Student: The target is a KTSC domain-containing protein from Eubacteriales, possibly just one domain of it: MNRQPVNSEKIKSVGYDIDARILEVELSSDLVYQYTDVPDLVYQGLLYSPVKDNYYESMFENGPYKRIRIQ

The starting binder is a nanobody: QVQLVESGGGLAKPGGSLRLSCVATGTITNTLEKGWYRQAPGKDRELVAEIYVLGATSYADSVKGRFTISRDDAKNAVYLQMSDLKSEDTAVYYCNIRRLIITGGLTGAADYWGQGTRVTVSS

The predicted pose of the binder on its target:
């Protein structure tokens, strides 16, 4: 999946497949996770958040989306 | 143009409570998040609390367990219930709503800010 770099301490890059509703997150630790059934507005919320680490912690680390490690 | 109107600020004693309200003058579509920020004199504006489109919430560590964000979509409103107030909570509190903008196939975000409501906690 193509990812774009983002400016945050935890997150290196993010990608989103709108048809599959899959969010892919590359962490600063080089781990890569996919989250399934993620609505587009939730992805856009992460992309445009000025506090991306807080957003990611609330919505994904502690959130309802199923997580798959792919790297 | 949509405006955000905050209310509910004022003076409180340590340990006291205040409830902040923020009402939008119109409907804002494609909302990504609604929240409260604060700015103490001589400091940068900082996040206090956010509520996201699906209802999940995020809080600054300094307010966890003391403040609660909520919303009423029918009234175009967002609220901050502040309890166990401390002198370090003294600041101007700003309501924020962020929305997605799509123009000509390009995506972006726009922020709406209120004028702020002052909260003073004095011993």
């Amino acid at each position: 999946m193509n990812r774009q770099p983002v400016n945050s301490e935890k997150i290196k890059s993010v990608g989103y497949d709108i048809d599959a509703r899959i969010l892919e997150v590359e962490l600063s630790s080089d781990l890569v996770y996919q989250y399934t059934d993620v609505p587009d507005l939730v992805y856009q919320g992460l992309l445009y958040s000025p506090v991306k680490d807080n957003y990611y912690e609330s919505m994904f680390e502690n959130g309802p989306y199923k997580r798959i490690r792919i790297q | 143009q949509v405006q955000l109107v905050e209310s509910g600020g004022g003076l409180a004693k340590p340990g006291g409570s205040l409830r902040l309200s923020c009402v939008a003058t119109g409907t804002i579509t494609n909302t990504l998040e609604k929240g409260w920020y604060r700015q103490a004199p001589g400091k940068d504006r900082e996040l206090v609390a956010e509520i996201y489109v699906l209802g999940a919430t995020s809080y600054a560590d300094s307010v966890k367990g003391r403040f609660t964000i909520s919303r009423d979509d029918a009234k175009n409103a967002v609220y901050l219930q502040m309890s166990d107030l401390k002198s370090e909570d003294t600041a101007v509190y700003y309501c924020n709503i962020r929305r997605l903008i799509i123009t000509g196939g390009l995506t972006g975000a726009a922020d709406y800010w209120g004028q702020g409501t002052r909260v003073t906690v004095s011993s």

How does it sit?

Tutor: All structures and outcomes here are computed, and none has been checked experimentally. Numbering runs sequentially along each chain, without an antibody scheme.

The binder's CDR3 loop surrounds target Y48: R98, L100 and A109 rest against it, while T107 and G108 hydrogen-bond to it. L32 of CDR1 lies on the same helix. In CDR2, V53 and L54 meet target L41 and V42, Y52 meets target Y55 and M59, and the T57 backbone bonds to target S58. Framework L47 touches target V51 and N54.

Student: The first round changes the binder by A56R. The alanine only grazes target S58 and M59. What happens?

Tutor: It comes out behind in the prediction, so the start remains the baseline. The variant has no reliable placement on the target, which leaves the cause unclear.

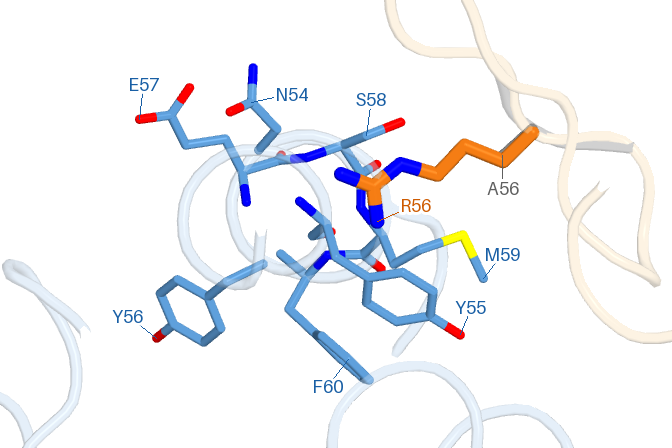
A56R overlaid on the earlier pose beside target residues N54 to F60, with the old side chain gray, the new one orange and the target's residues blue. Here and below, any dashes link polar atoms that lie close in one sampled model; a bond that most other predictions lack is treated as absent in the text.

Student: What about L32F with R98S? L32 touches target L41, Q44, G45 and Y48, and R98 touches target Y48 and P50.

Tutor: The pair falls behind the baseline, with no dependable pose. Phenylalanine may crowd the helix, or serine may leave target Y48 uncovered, but the effects cannot be separated.

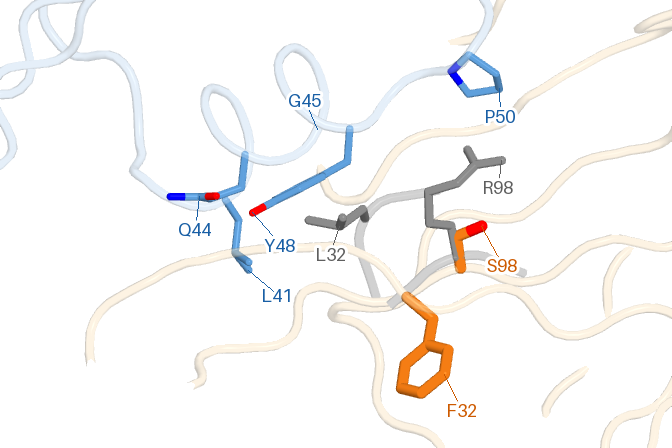
L32F and R98S on the earlier pose, with target L41, Q44, G45, Y48 and P50.

Student: And Y59R, where the tyrosine just brushes target N54?

Tutor: The prediction is about level, and the baseline stays. Arginine also only brushes that residue, suggesting this position contributes little.

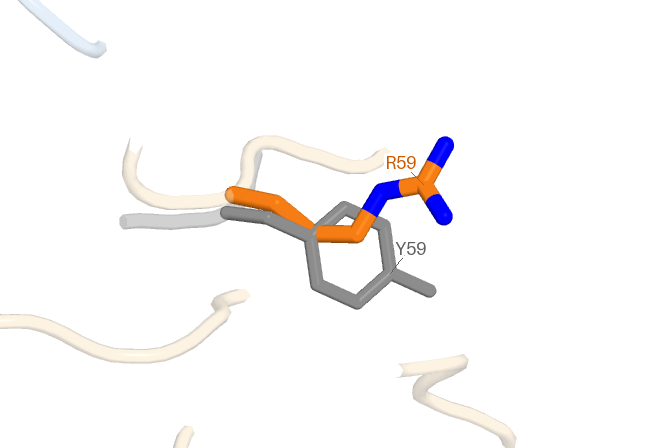
Y59R, with no target residue near enough to draw.

Student: Next come E50G and Y52K. E50 lightly touches target V51, and Y52 rests on target Y55 and M59.

Tutor: This variant comes out behind and cannot be placed with confidence. Lysine probably replaces the ring poorly on that largely nonpolar patch, though glycine could also loosen the binder's strand.

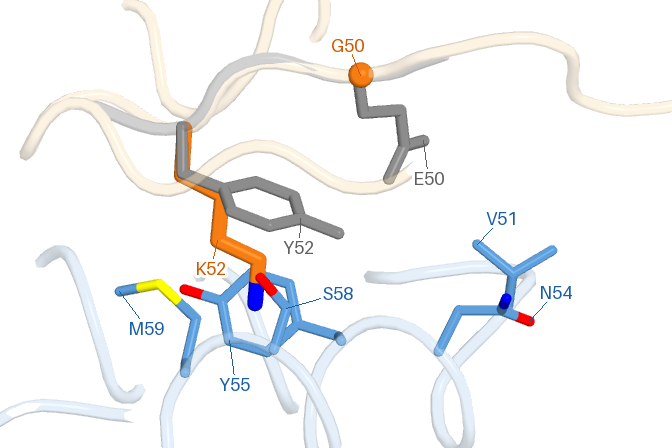
Y52K and E50G on the earlier pose, with target V51, N54, Y55, S58 and M59.

Student: How about Y52L, R98A, G108N and A109L together? Y52 contacts target Y55 and M59. The others all meet target Y48, G108 through a backbone hydrogen bond.

Tutor: The prediction puts them behind, and their contacts are uncertain. Two patches are altered at once, so no single change can be blamed.

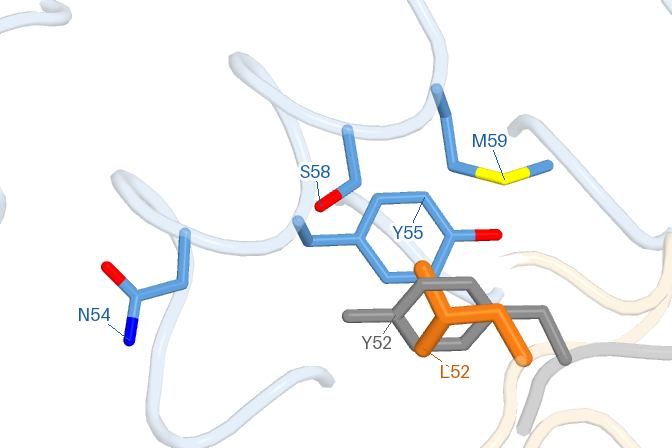
Y52L with target N54, Y55, S58 and M59.

Student: What of S58N with L100Q? Binder S58 skims target N54 and S58, while L100 lies against target L41, Q44 and Y48.

Tutor: They trail the baseline, without a trustworthy pose. A polar amide may suit that helix face less than leucine does, although S58N could contribute.

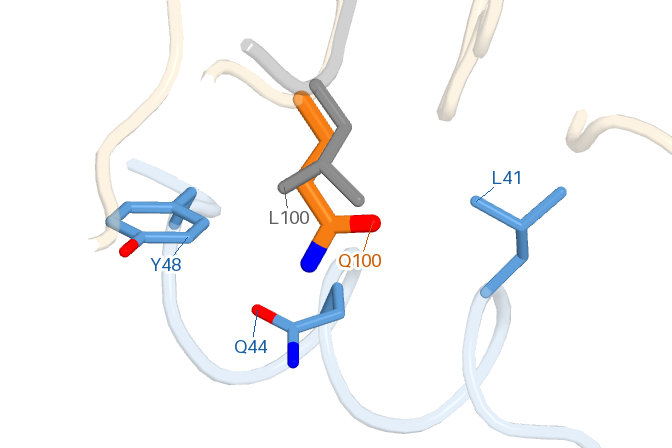
L100Q on the earlier pose, with target L41, Q44 and Y48.

Student: And R98L alone, replacing the arginine against target Y48 and P50?

Tutor: It comes out ahead in the prediction and becomes the baseline. L98 keeps the contact with target Y48 but not P50. Binder E33 now touches and hydrogen-bonds to target S49, and binder Y52 bonds to the backbone of target Y55. A compact nonpolar side chain probably suits the aromatic ring and lets its neighbors settle closer.

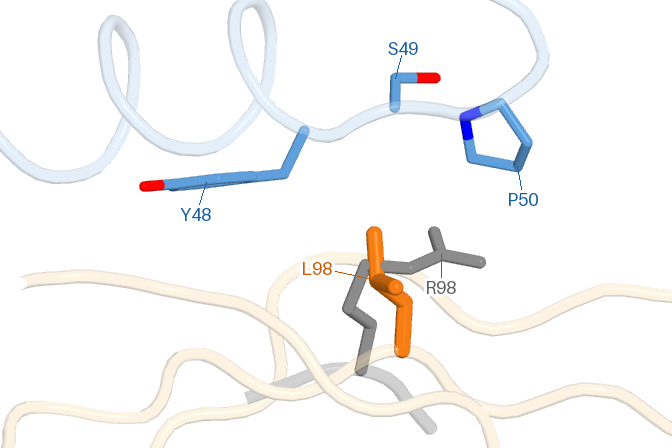
R98L with target Y48, S49 and P50.

Student: Next are A56S and G108R. A56 grazes target S58 and M59, and the G108 backbone bonds to target Y48.

Tutor: That pair lands behind the new baseline, with no reliable pose. Glycine may allow a loop shape that arginine hinders, but this round does not isolate it.

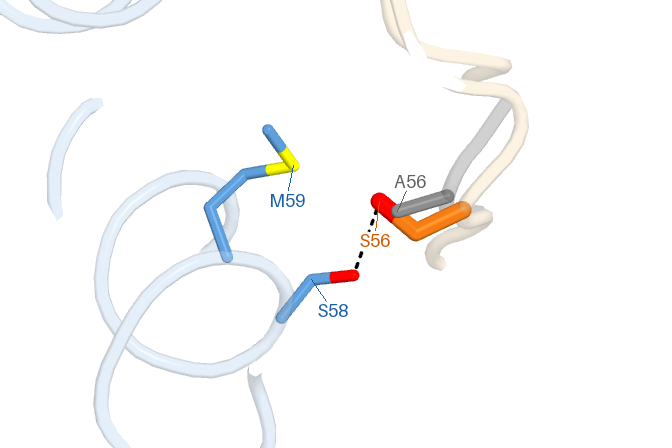
A56S with target S58 and M59.

Student: What about Y52E with G108S? Y52 now bonds to target Y55 and rests on it and on target S58 and M59. G108 still bonds to target Y48.

Tutor: They come out far behind, and no convincing placement emerges. Putting a charge where a ring covered nonpolar surface is a plausible cost, as is losing the glycine.

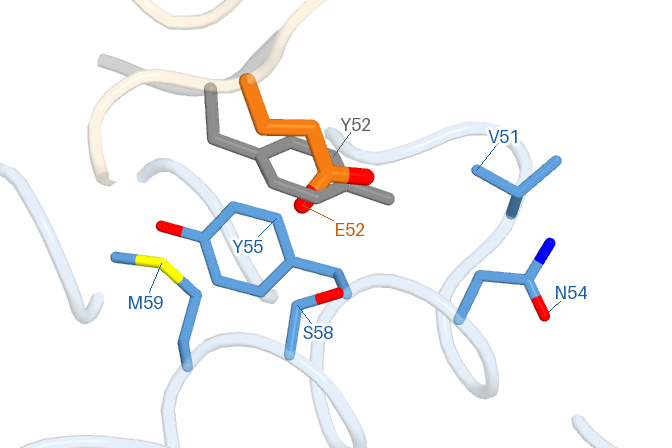
Y52E with target V51, N54, Y55, S58 and M59.

Student: And Y52D with L100H? Y52 has those same contacts, and L100 touches target Q44 and Y48.

Tutor: The prediction puts this far behind too, with the pose unresolved. Both changes make contact residues more polar, which probably weakens the modelled packing.

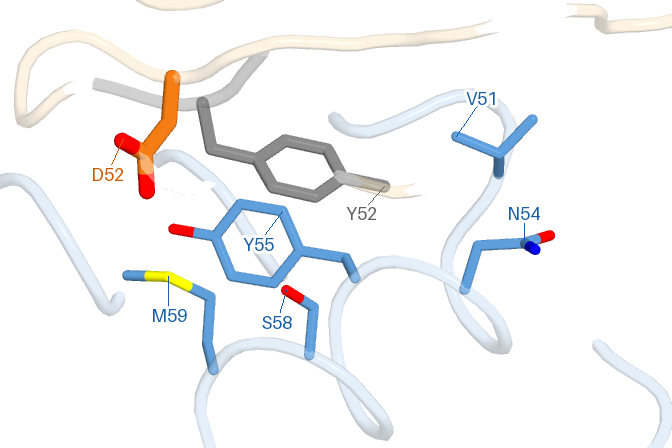
Y52D on the earlier pose, with target V51, N54, Y55, S58 and M59.

Student: How does V53E fare? The valine leans on target L41.

Tutor: It falls behind. E53 still touches target L41, but three hydrogen bonds vanish: binder Y52 to target Y55, binder S58 to target N54, and binder G108 to target Y48. Accommodating glutamate seems to shift the wider interface in this design.

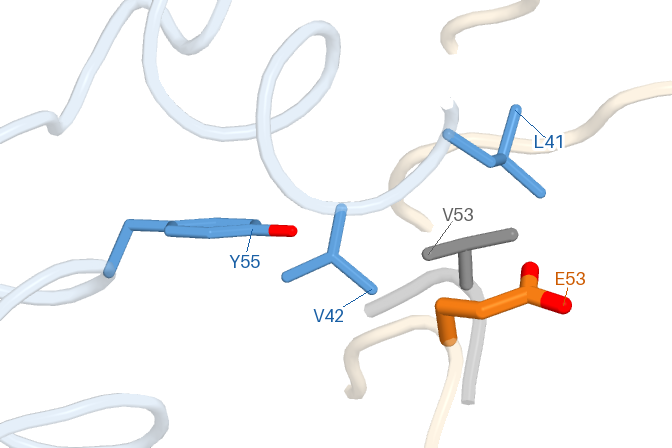
V53E with target L41, V42 and Y55.

Student: Now take L32S, L54R, L98S and T107D. L32 lies along the target helix from L41 to Y48, L54 touches target V42, and L98 and T107 touch target Y48, with T107 also hydrogen-bonding to it.

Tutor: This set ends far behind, with no dependable contacts to read. Losing three leucines probably strips away nonpolar packing, though each change's share is unknown.

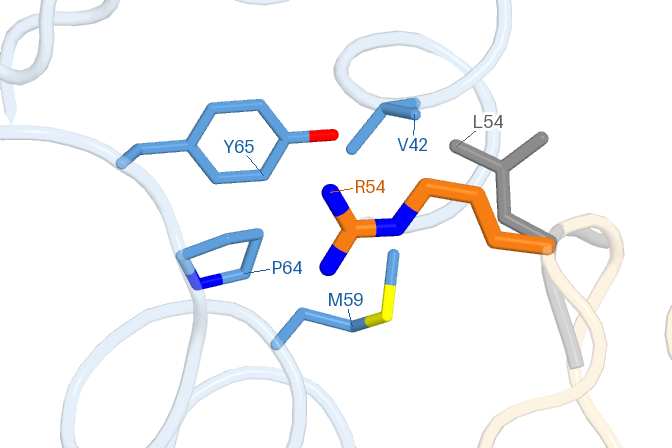
L54R on the earlier pose, with target V42, M59, P64 and Y65.

Student: What about A56R with T107S? A56 only skims target S58 and M59, while T107 touches target Y48 and bonds to it through both backbone and side chain.

Tutor: Together they come out ahead, and both join R98L in the baseline. R56 hydrogen-bonds to the backbones of target S58 and N62 and lies against target S58, M59 and P64. S107 keeps the threonine's contacts and adds a bond to target Q44, and binder V53 now also reaches target V42.

The added bonds plausibly help. Yet A56R alone fell behind on the starting design, so its value may depend on R98L, T107S or both.

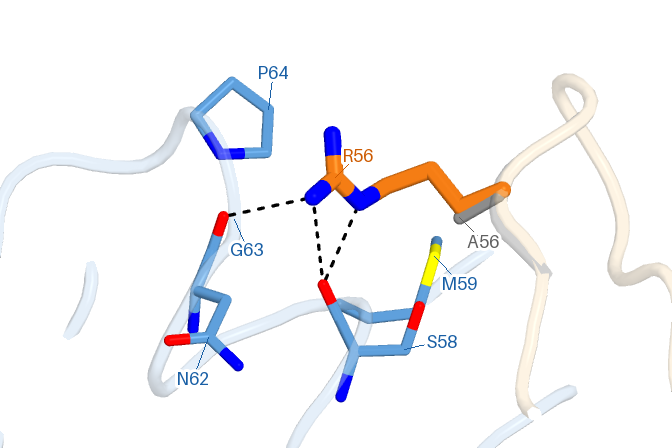
A56R with target S58, M59, N62, G63 and P64.

Student: And V53E on this baseline, where the valine touches both target L41 and V42?

Tutor: It drops far behind in the prediction, with no reliable pose. Valine may now fit these two nonpolar residues more snugly, making a charge harder to accept without other changes.

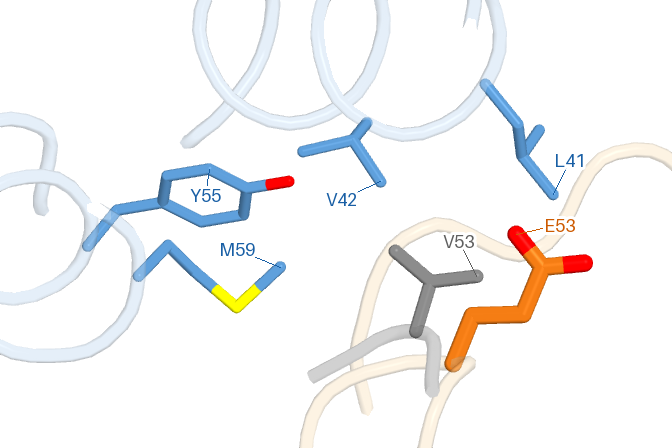
V53E on the earlier pose, with target L41, V42, Y55 and M59.

Student: What if V53E comes with T31V, G55N and A110E? V53 touches target L41 and V42, and the other three have no steady target contact.

Tutor: The combination comes out ahead, and all four enter the baseline. E53 rests on target V42, V31 brushes target L41, and binder N55 and E110 make no steady contact. Binder Y52 loses its bond to target Y55, binder L54 leaves target V42, and binder R56 leaves target P64.

These contacts do not explain the gain. The companion changes may reshape the loops to accommodate glutamate, but none can be credited individually.

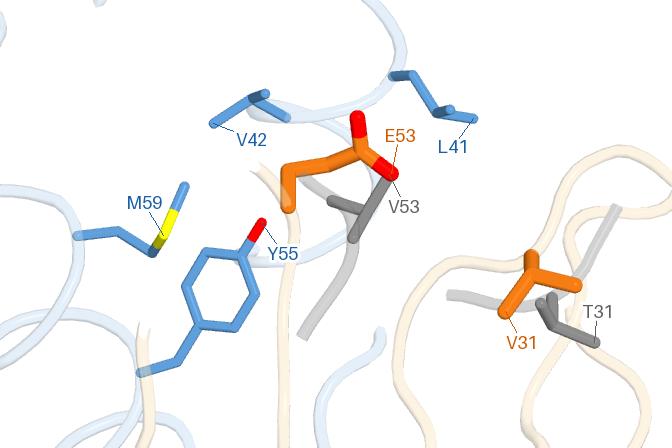
V53E and T31V with target L41, V42, Y55 and M59.

Student: How about E33D with L98N? E33 touches and hydrogen-bonds to target S49, and L98 rests on target Y48.

Tutor: They come out far behind, so the baseline holds. D33 has no steady target contact, N98 only grazes target Y48, and binder E50 loses its contact with target V51. Aspartate is probably too short to reach, and asparagine too polar to cover the ring well.

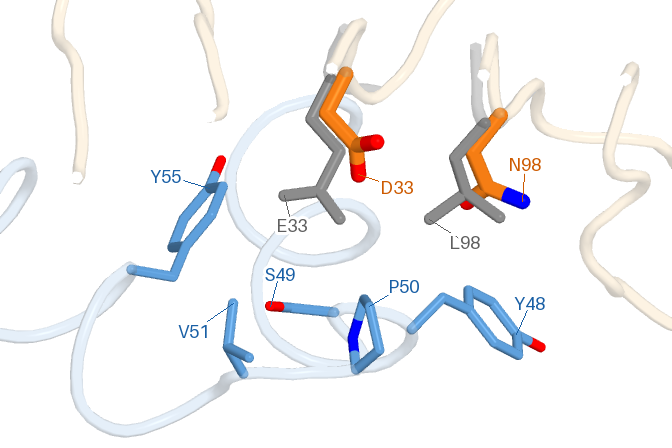
E33D and L98N with target Y48, S49, P50, V51 and Y55.

Student: Which design is best overall?

Tutor: The one carrying T31V, V53E, G55N, A56R, R98L, T107S and A110E. It comes out far ahead of the start in the prediction, with moderate confidence in its modelled interface. Its sequence is: QVQLVESGGGLAKPGGSLRLSCVATGTITNVLEKGWYRQAPGKDRELVAEIYELNRTSYADSVKGRFTISRDDAKNAVYLQMSDLKSEDTAVYYCNILRLIITGGLSGAEDYWGQGTRVTVSS

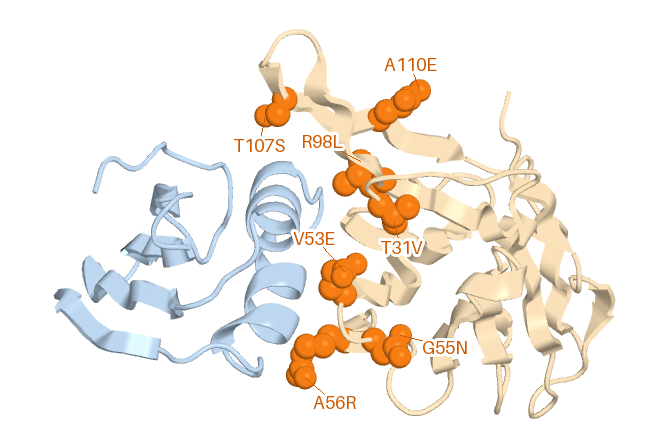
The final complex, with the target pale blue, the binder pale orange and the side chains that differ from the start as orange spheres.

Student: So what does this target want from a binder?

Tutor: The predictions favor enclosing target Y48 and its helix with nonpolar side chains, namely binder L32, L98, L100 and A109, alongside hydrogen bonds from the small S107 and G108. Leucine at 98 has the clearest support, since it helps as a lone change. They also favor a glutamate at binder 33 that reaches target S49, a tyrosine at 52 over target Y55 and M59, and, in the company of L98 and S107, an arginine at 56 that reaches the target backbone at S58 and N62.

They disfavor designs that make the contact leucines polar, replace binder Y52 or G108, or shorten binder E33, though that evidence comes from combined changes. At binder 53, they favor valine over glutamate as a lone swap, and glutamate comes out ahead only together with T31V, G55N and A110E.